# An antibody Fv against a dodecin domain-containing protein

## The starting design

The starting design is an antibody Fv, with a heavy chain (HC) and a light chain (LC), that sits across a helix, a loop and a strand of a dodecin domain-containing protein from Acidimicrobiia bacterium.

Target: MPDRLDSNAVKIIEIMGVSTKSYEEAVDHAVAKAAESINGITNVEIITQTATVRDGNVVRYEATVKLSFVVR

Starting Fv: VH: EVQLVESGGGLVKPGGSLRLSCAASGFTFSDYYMHWVRQAPGKGLEWVSSIYPSSDTTYYADSVKGRFTISRDNSGNSLFLQMNSLRVEDTAVYYCARQHFDITQSIFFYLIDNWGQGTLVTVSS VL: QSVLTQTPSASGTPGQRVTISCSGSRSDIDSLLVYWFQQFPGAAPQLLIYRNDERASGVPARFSGSKSDTSASLAISGLRSEDEAHYYCAAFDLKKRVHVFGGGTKVTVL

Every statement about binding here rests on a prediction, with structures and outcomes alike computed rather than measured. Numbering runs sequentially along each chain and follows no antibody scheme.

On the target helix, D28 takes hydrogen bonds from HC Y52 and HC Y110 and forms a salt bridge with LC R97. HC Y33 and HC F101 lie against target E24, while HC S54 and HC D56 reach target K21. HC CDR-H3 spans helix and strand: F108 rests on target V27 and V44, I103 meets target I46, and S106 pairs with the I46 backbone. The LC covers the target loop, with its S31 at G40, its L94 at I41 and its K95 hydrogen-bonded to N39.

Each mutant is built on the current lead and compared with it, beginning with this design.

## HC D31T, Y52R, F101N and Q105I

This mutant changes HC D to T at position 31, Y to R at position 52, F to N at position 101 and Q to I at position 105, and is predicted to impair binding. It cannot be placed reliably on the target, so only the old contacts offer clues.

HC D31 and Q105 only graze the target in the lead. HC Y52, however, lies against target E25 and hydrogen-bonds to D28, and HC F101 covers target E24. Removing both rings from the helix is a plausible cause, though no swap is isolated. The starting design remains the current lead.

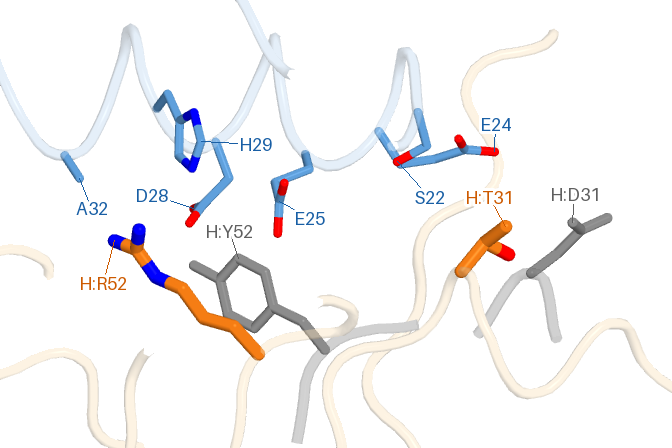
HC Y52R and D31T near target E24, E25 and D28, with old side chains in gray, new ones in orange and target residues in blue. Each close-up shows one of several predicted models, with close polar atoms joined by dashes; the text follows the consensus of the predictions, so the two can differ.

## LC L94D

Swapping LC L to D at position 94 is expected to hurt. The leucine makes a hydrophobic contact with target I41, and with aspartate there is no dependable model of the complex. A carboxylate is costly to strip of water and probably suits this nonpolar spot poorly. The swap is dropped.

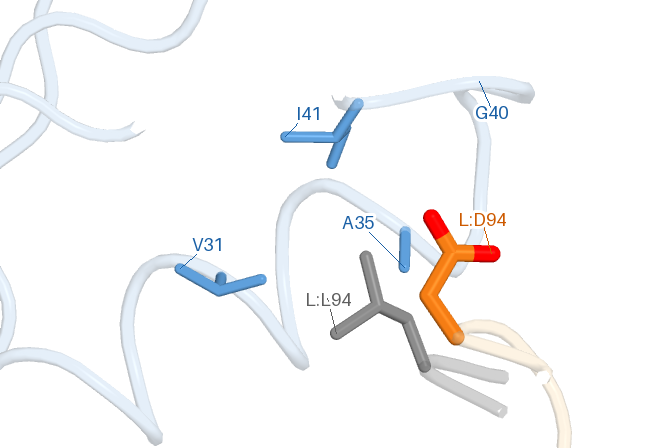
LC L94D with target V31, A35, G40 and I41.

## LC L33F

LC L to F at position 33 is predicted to stabilize the complex greatly. The residue's own contacts do not explain this, since leucine only brushes target T42 and phenylalanine only brushes N43.

The gains appear elsewhere. LC D30 now lies against target N39, LC L32 meets target I41, and the backbone of HC I103 hydrogen-bonds to target Q49. The larger ring may brace CDR-L1 so that its neighbors fit the target loop more closely. This mutant becomes the current lead.

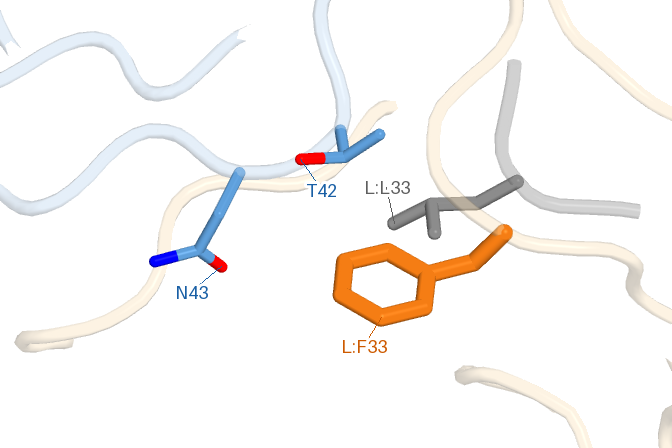
LC L33F beside target T42 and N43.

## HC D102G

Changing HC D to G at position 102 is predicted to improve binding. Neither residue keeps a lasting contact with the target. Around the site, HC F101 and F108 both settle against target D28, while HC Y33 loses its packing there, HC Y52 loses its hydrogen bond to D28, and HC S54 leaves target K21.

Glycine may let CDR-H3 bend closer to the helix, and removing a negative charge may suit that helix's acidic face. The mutant cannot separate these ideas. It becomes the current lead, carrying LC F33 and HC G102.

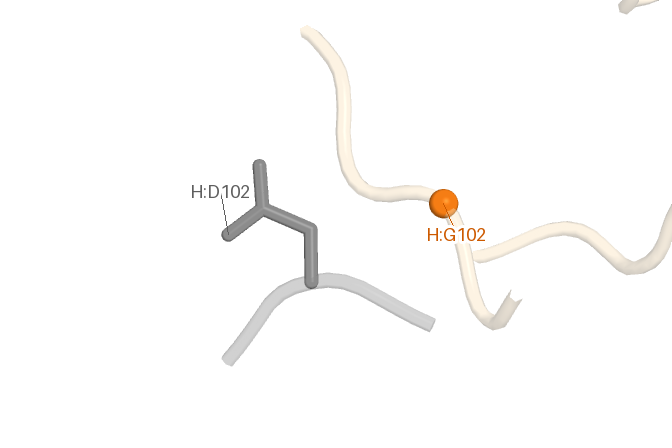
HC D102G, with the old binder laid onto the new pose and no target residue near enough to draw.

## HC F101M and Y110V, LC D30N and L32M

HC F to M at position 101 and Y to V at position 110, together with LC D to N at position 30 and L to M at position 32, are predicted to destabilize the complex severely.

HC M101 keeps the contacts with target E24 and D28 and adds E25, but the other swapped residues disengage. HC V110 lacks the tyrosine's hold on target D28 and V31, LC N30 leaves target N39 and G40, and LC M32 gives up the target stretch from I41 to V44. The Fv moves, gaining some contacts but breaking the backbone hydrogen bond between HC F108 and target V44. Any of these losses could contribute, and the current lead stays.

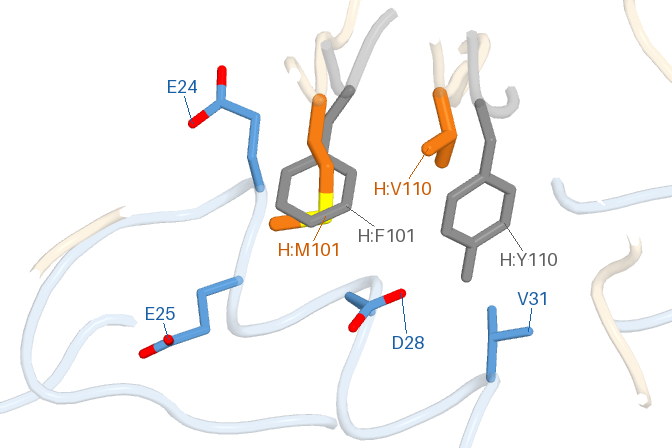
HC F101M and Y110V with target E24, E25, D28 and V31.

## HC Y33T, F101W and F108Y, LC L32W

Here the HC takes Y to T at position 33, F to W at position 101 and F to Y at position 108, and the LC takes L to W at position 32. The combination is expected to hurt badly, and it yields no trustworthy placement.

In the lead, HC Y33 hydrogen-bonds to target D28, HC F101 lies on the helix, HC F108 bridges helix and strand, and LC L32 follows target I41 to V44. Enlarging the last three may overcrowd the interface, while threonine probably cannot reach D28. Individual effects are unknown, and none of these swaps is kept.

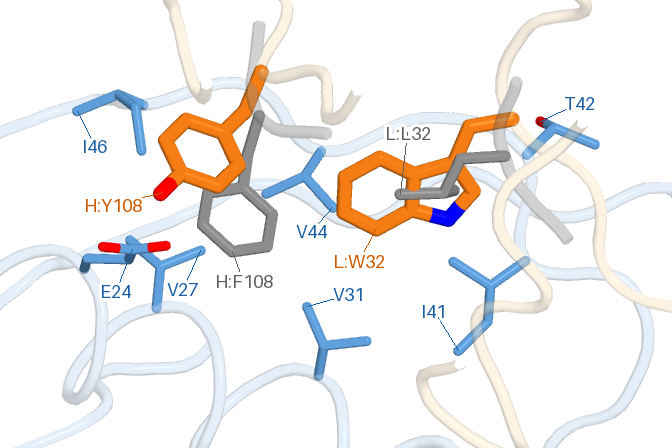
HC F108Y and LC L32W with target residues including V27, V31, I41 and V44.

## HC P53T

HC P to T at position 53 leaves predicted binding about the same. Proline skims target K21 and E25, whereas threonine hydrogen-bonds to E25. The new bond may do little more than replace bonds to water, a common result at a protein surface. The current lead is unchanged.

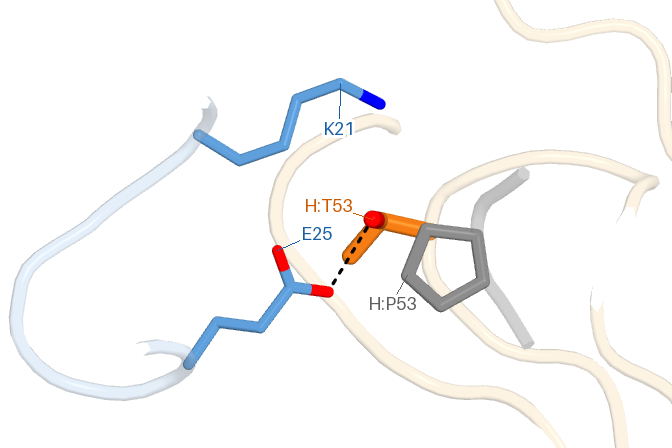
HC P53T next to target K21 and E25.

## LC D30T

Swapping LC D to T at position 30 is expected to make little difference. Aspartate rests against target N39 and hydrogen-bonds to the G40 backbone, and threonine holds neither contact.

Its neighbors seem to compensate: LC S31 meets target G40, and both LC S31 and L32 hydrogen-bond to the target I41 backbone. Against that, LC L32 and HC F108 lose some hydrophobic contact. The swap is not carried forward.

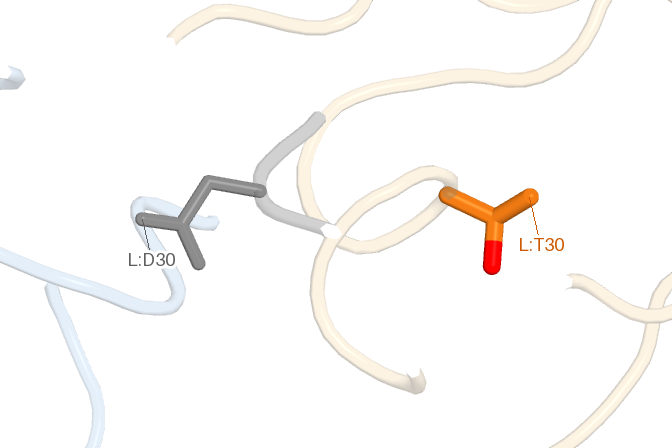
LC D30T, with the old binder overlaid on the new pose and no target residue within drawing range.

## HC Y110H

HC Y to H at position 110 is predicted to impair binding sharply. Histidine still hydrogen-bonds to target D28 but lacks the tyrosine's packing against D28 and V31. The Fv repositions, HC I107 leaves target E45, and HC F108 loses its backbone pairing with target V44.

The hydrogen bond alone appears insufficient, and the longer tyrosine probably also helps hold CDR-H3 in register with the strand. The current lead keeps it.

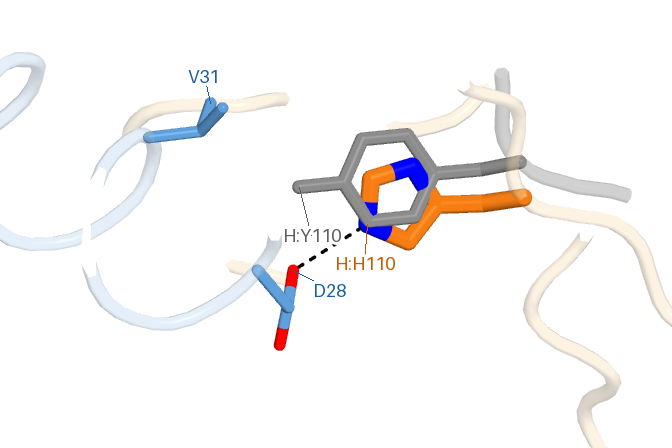
HC Y110H with target D28 and V31.

## HC S30G and I103T, LC L32R and L94S

Combining HC S to G at position 30 and I to T at position 103 with LC L to R at position 32 and L to S at position 94 is predicted to destabilize the complex greatly.

HC G30 loses only a faint touch on target K21. The other swaps replace hydrophobic contacts with glancing ones from polar side chains: HC T103 at target I46, LC R32 at target N43 and V44, and LC S94 around target I41. HC Y33 and Y52 regain contacts with target D28, but the lost nonpolar surface probably outweighs them. No single swap can be blamed, and the mutant is set aside.

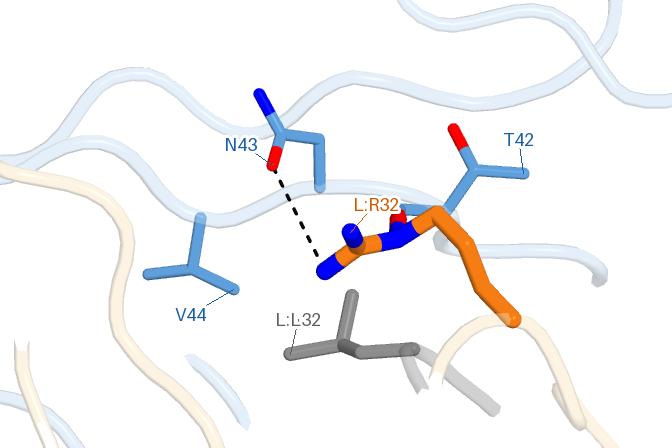
LC L32R with target T42, N43 and V44, the old binder laid onto the new pose.

## LC L94Y

LC L to Y at position 94 is expected to hurt a great deal. Tyrosine keeps the contact with target I41 and adds V31, yet the Fv is displaced. HC F108 comes away from target D28 and V31, and LC D30 loses its bond to the target G40 backbone.

The ring may compete with HC F108 for room near V31. Taken with the aspartate result, this suggests a site that needs a nonpolar side chain of modest size. Leucine stays.

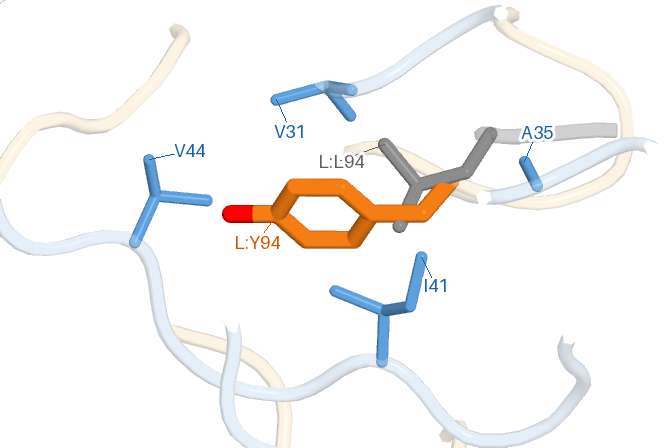
LC L94Y among target V31, A35, I41 and V44.

## HC H100L

With HC H to L at position 100, the predicted stability of the complex is essentially unchanged. Neither side chain engages the target consistently, which fits a neutral result. The current lead retains histidine.

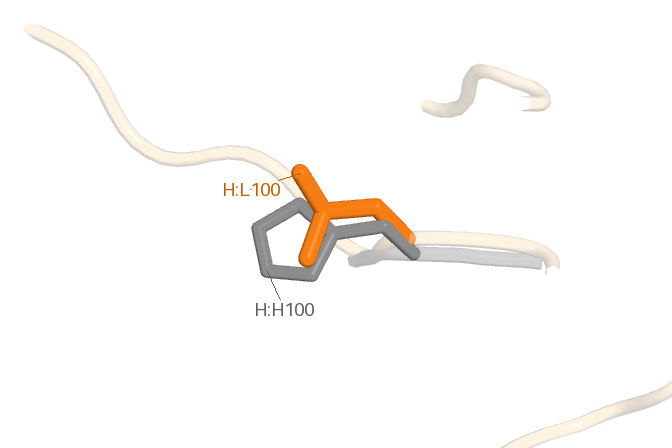
HC H100L, with no target residue close enough to show.

## LC D30G

Changing LC D to G at position 30 is predicted to impair binding. Glycine gives up target N39 and G40 and only grazes T42. The Fv sits differently, with HC F108 off target V31 and LC K95 no longer bonded to the target I38 backbone.

Threonine loses the same direct contacts at no evident cost, so their loss alone is an unlikely explanation. Glycine may loosen CDR-L1, and it brings none of the compensating bonds seen with threonine. The swap is discarded.

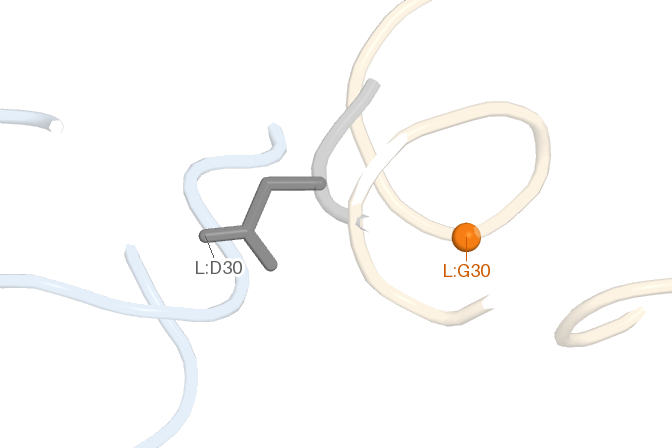
LC D30G, with the old binder superposed on the new pose and no target residue near enough to appear.

## HC Y110W

HC Y to W at position 110 is predicted to destabilize the complex strongly. Tryptophan keeps the hydrogen bond to target D28 and the contact with V31, and reaches V44, but no longer lies against D28. HC F108 loses target D28 and V31, although HC Y52 recovers its bond to D28.

The bulkier ring may crowd HC F108 away from the helix. As with histidine, keeping the hydrogen bond does not appear to make up for a different shape. The current lead stands.

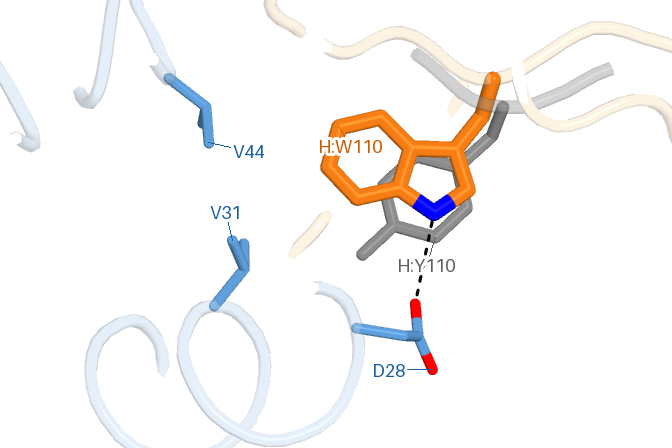
HC Y110W with target D28, V31 and V44.

## HC P53T, S54D and F101L, LC S31I

HC P to T at position 53, S to D at position 54 and F to L at position 101, along with LC S to I at position 31, are expected to help.

HC T53 again hydrogen-bonds to target E25, and HC D54, like the serine, makes no lasting contact. HC L101 preserves the contacts with target E24 and D28, while HC Y33 gains packing against E25 and D28. LC I31 trades a faint touch on target I41 for a hydrophobic contact with M1.

Since the threonine is neutral alone, the gain probably involves the other swaps, perhaps through the target's N-terminus or a closer fit on the helix. All four are carried into the current lead.

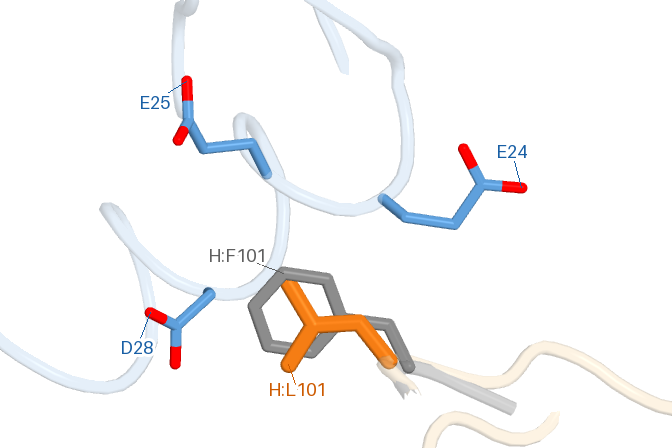
HC F101L with target E24, E25 and D28.

## The final design

That last mutant is the best overall and is predicted to bind far better than the start. It carries HC T53, D54, L101 and G102, and LC I31 and F33.

Final Fv: VH: EVQLVESGGGLVKPGGSLRLSCAASGFTFSDYYMHWVRQAPGKGLEWVSSIYTDSDTTYYADSVKGRFTISRDNSGNSLFLQMNSLRVEDTAVYYCARQHLGITQSIFFYLIDNWGQGTLVTVSS VL: QSVLTQTPSASGTPGQRVTISCSGSRSDIDILFVYWFQQFPGAAPQLLIYRNDERASGVPARFSGSKSDTSASLAISGLRSEDEAHYYCAAFDLKKRVHVFGGGTKVTVL

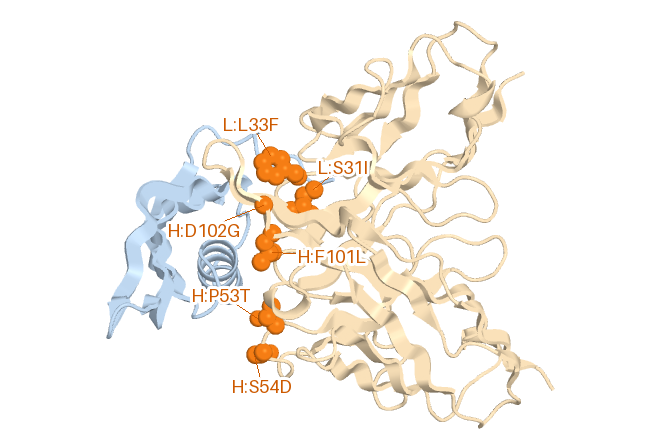
The whole final complex, with the target in pale blue, the binder in pale orange and side chains that differ from the start as orange spheres.

## What this target wants from a binder

The predictions favor a closely fitted CDR-H3 between the target's helix and strand. Tyrosine is preferred at HC 110, where it both bonds to and lies against target D28, supported by HC Y33 and the positive charge of LC R97. HC F108 covers target V27, V31 and V44, HC I103 covers I46, and the backbones of HC S106 and F108 pair with the strand. HC 101 accommodates phenylalanine or leucine.

On the LC, the models favor leucines at 94 and 32, against target I41 to V44, though position 32 is never changed alone. LC K95 supplies hydrogen bonds around target N39. The final design also engages the target's N-terminus, with LC I31 on M1 and LC D30 in a salt bridge with R4. Phenylalanine at LC 33 and glycine at HC 102 are favored despite little or no direct contact, probably because they shape their loops.

The predictions argue against resizing the ring at HC 110, putting aspartate or a bulky ring at LC 94, and placing glycine at LC 30. They also disfavor making several hydrophobic contact residues larger or more polar at once.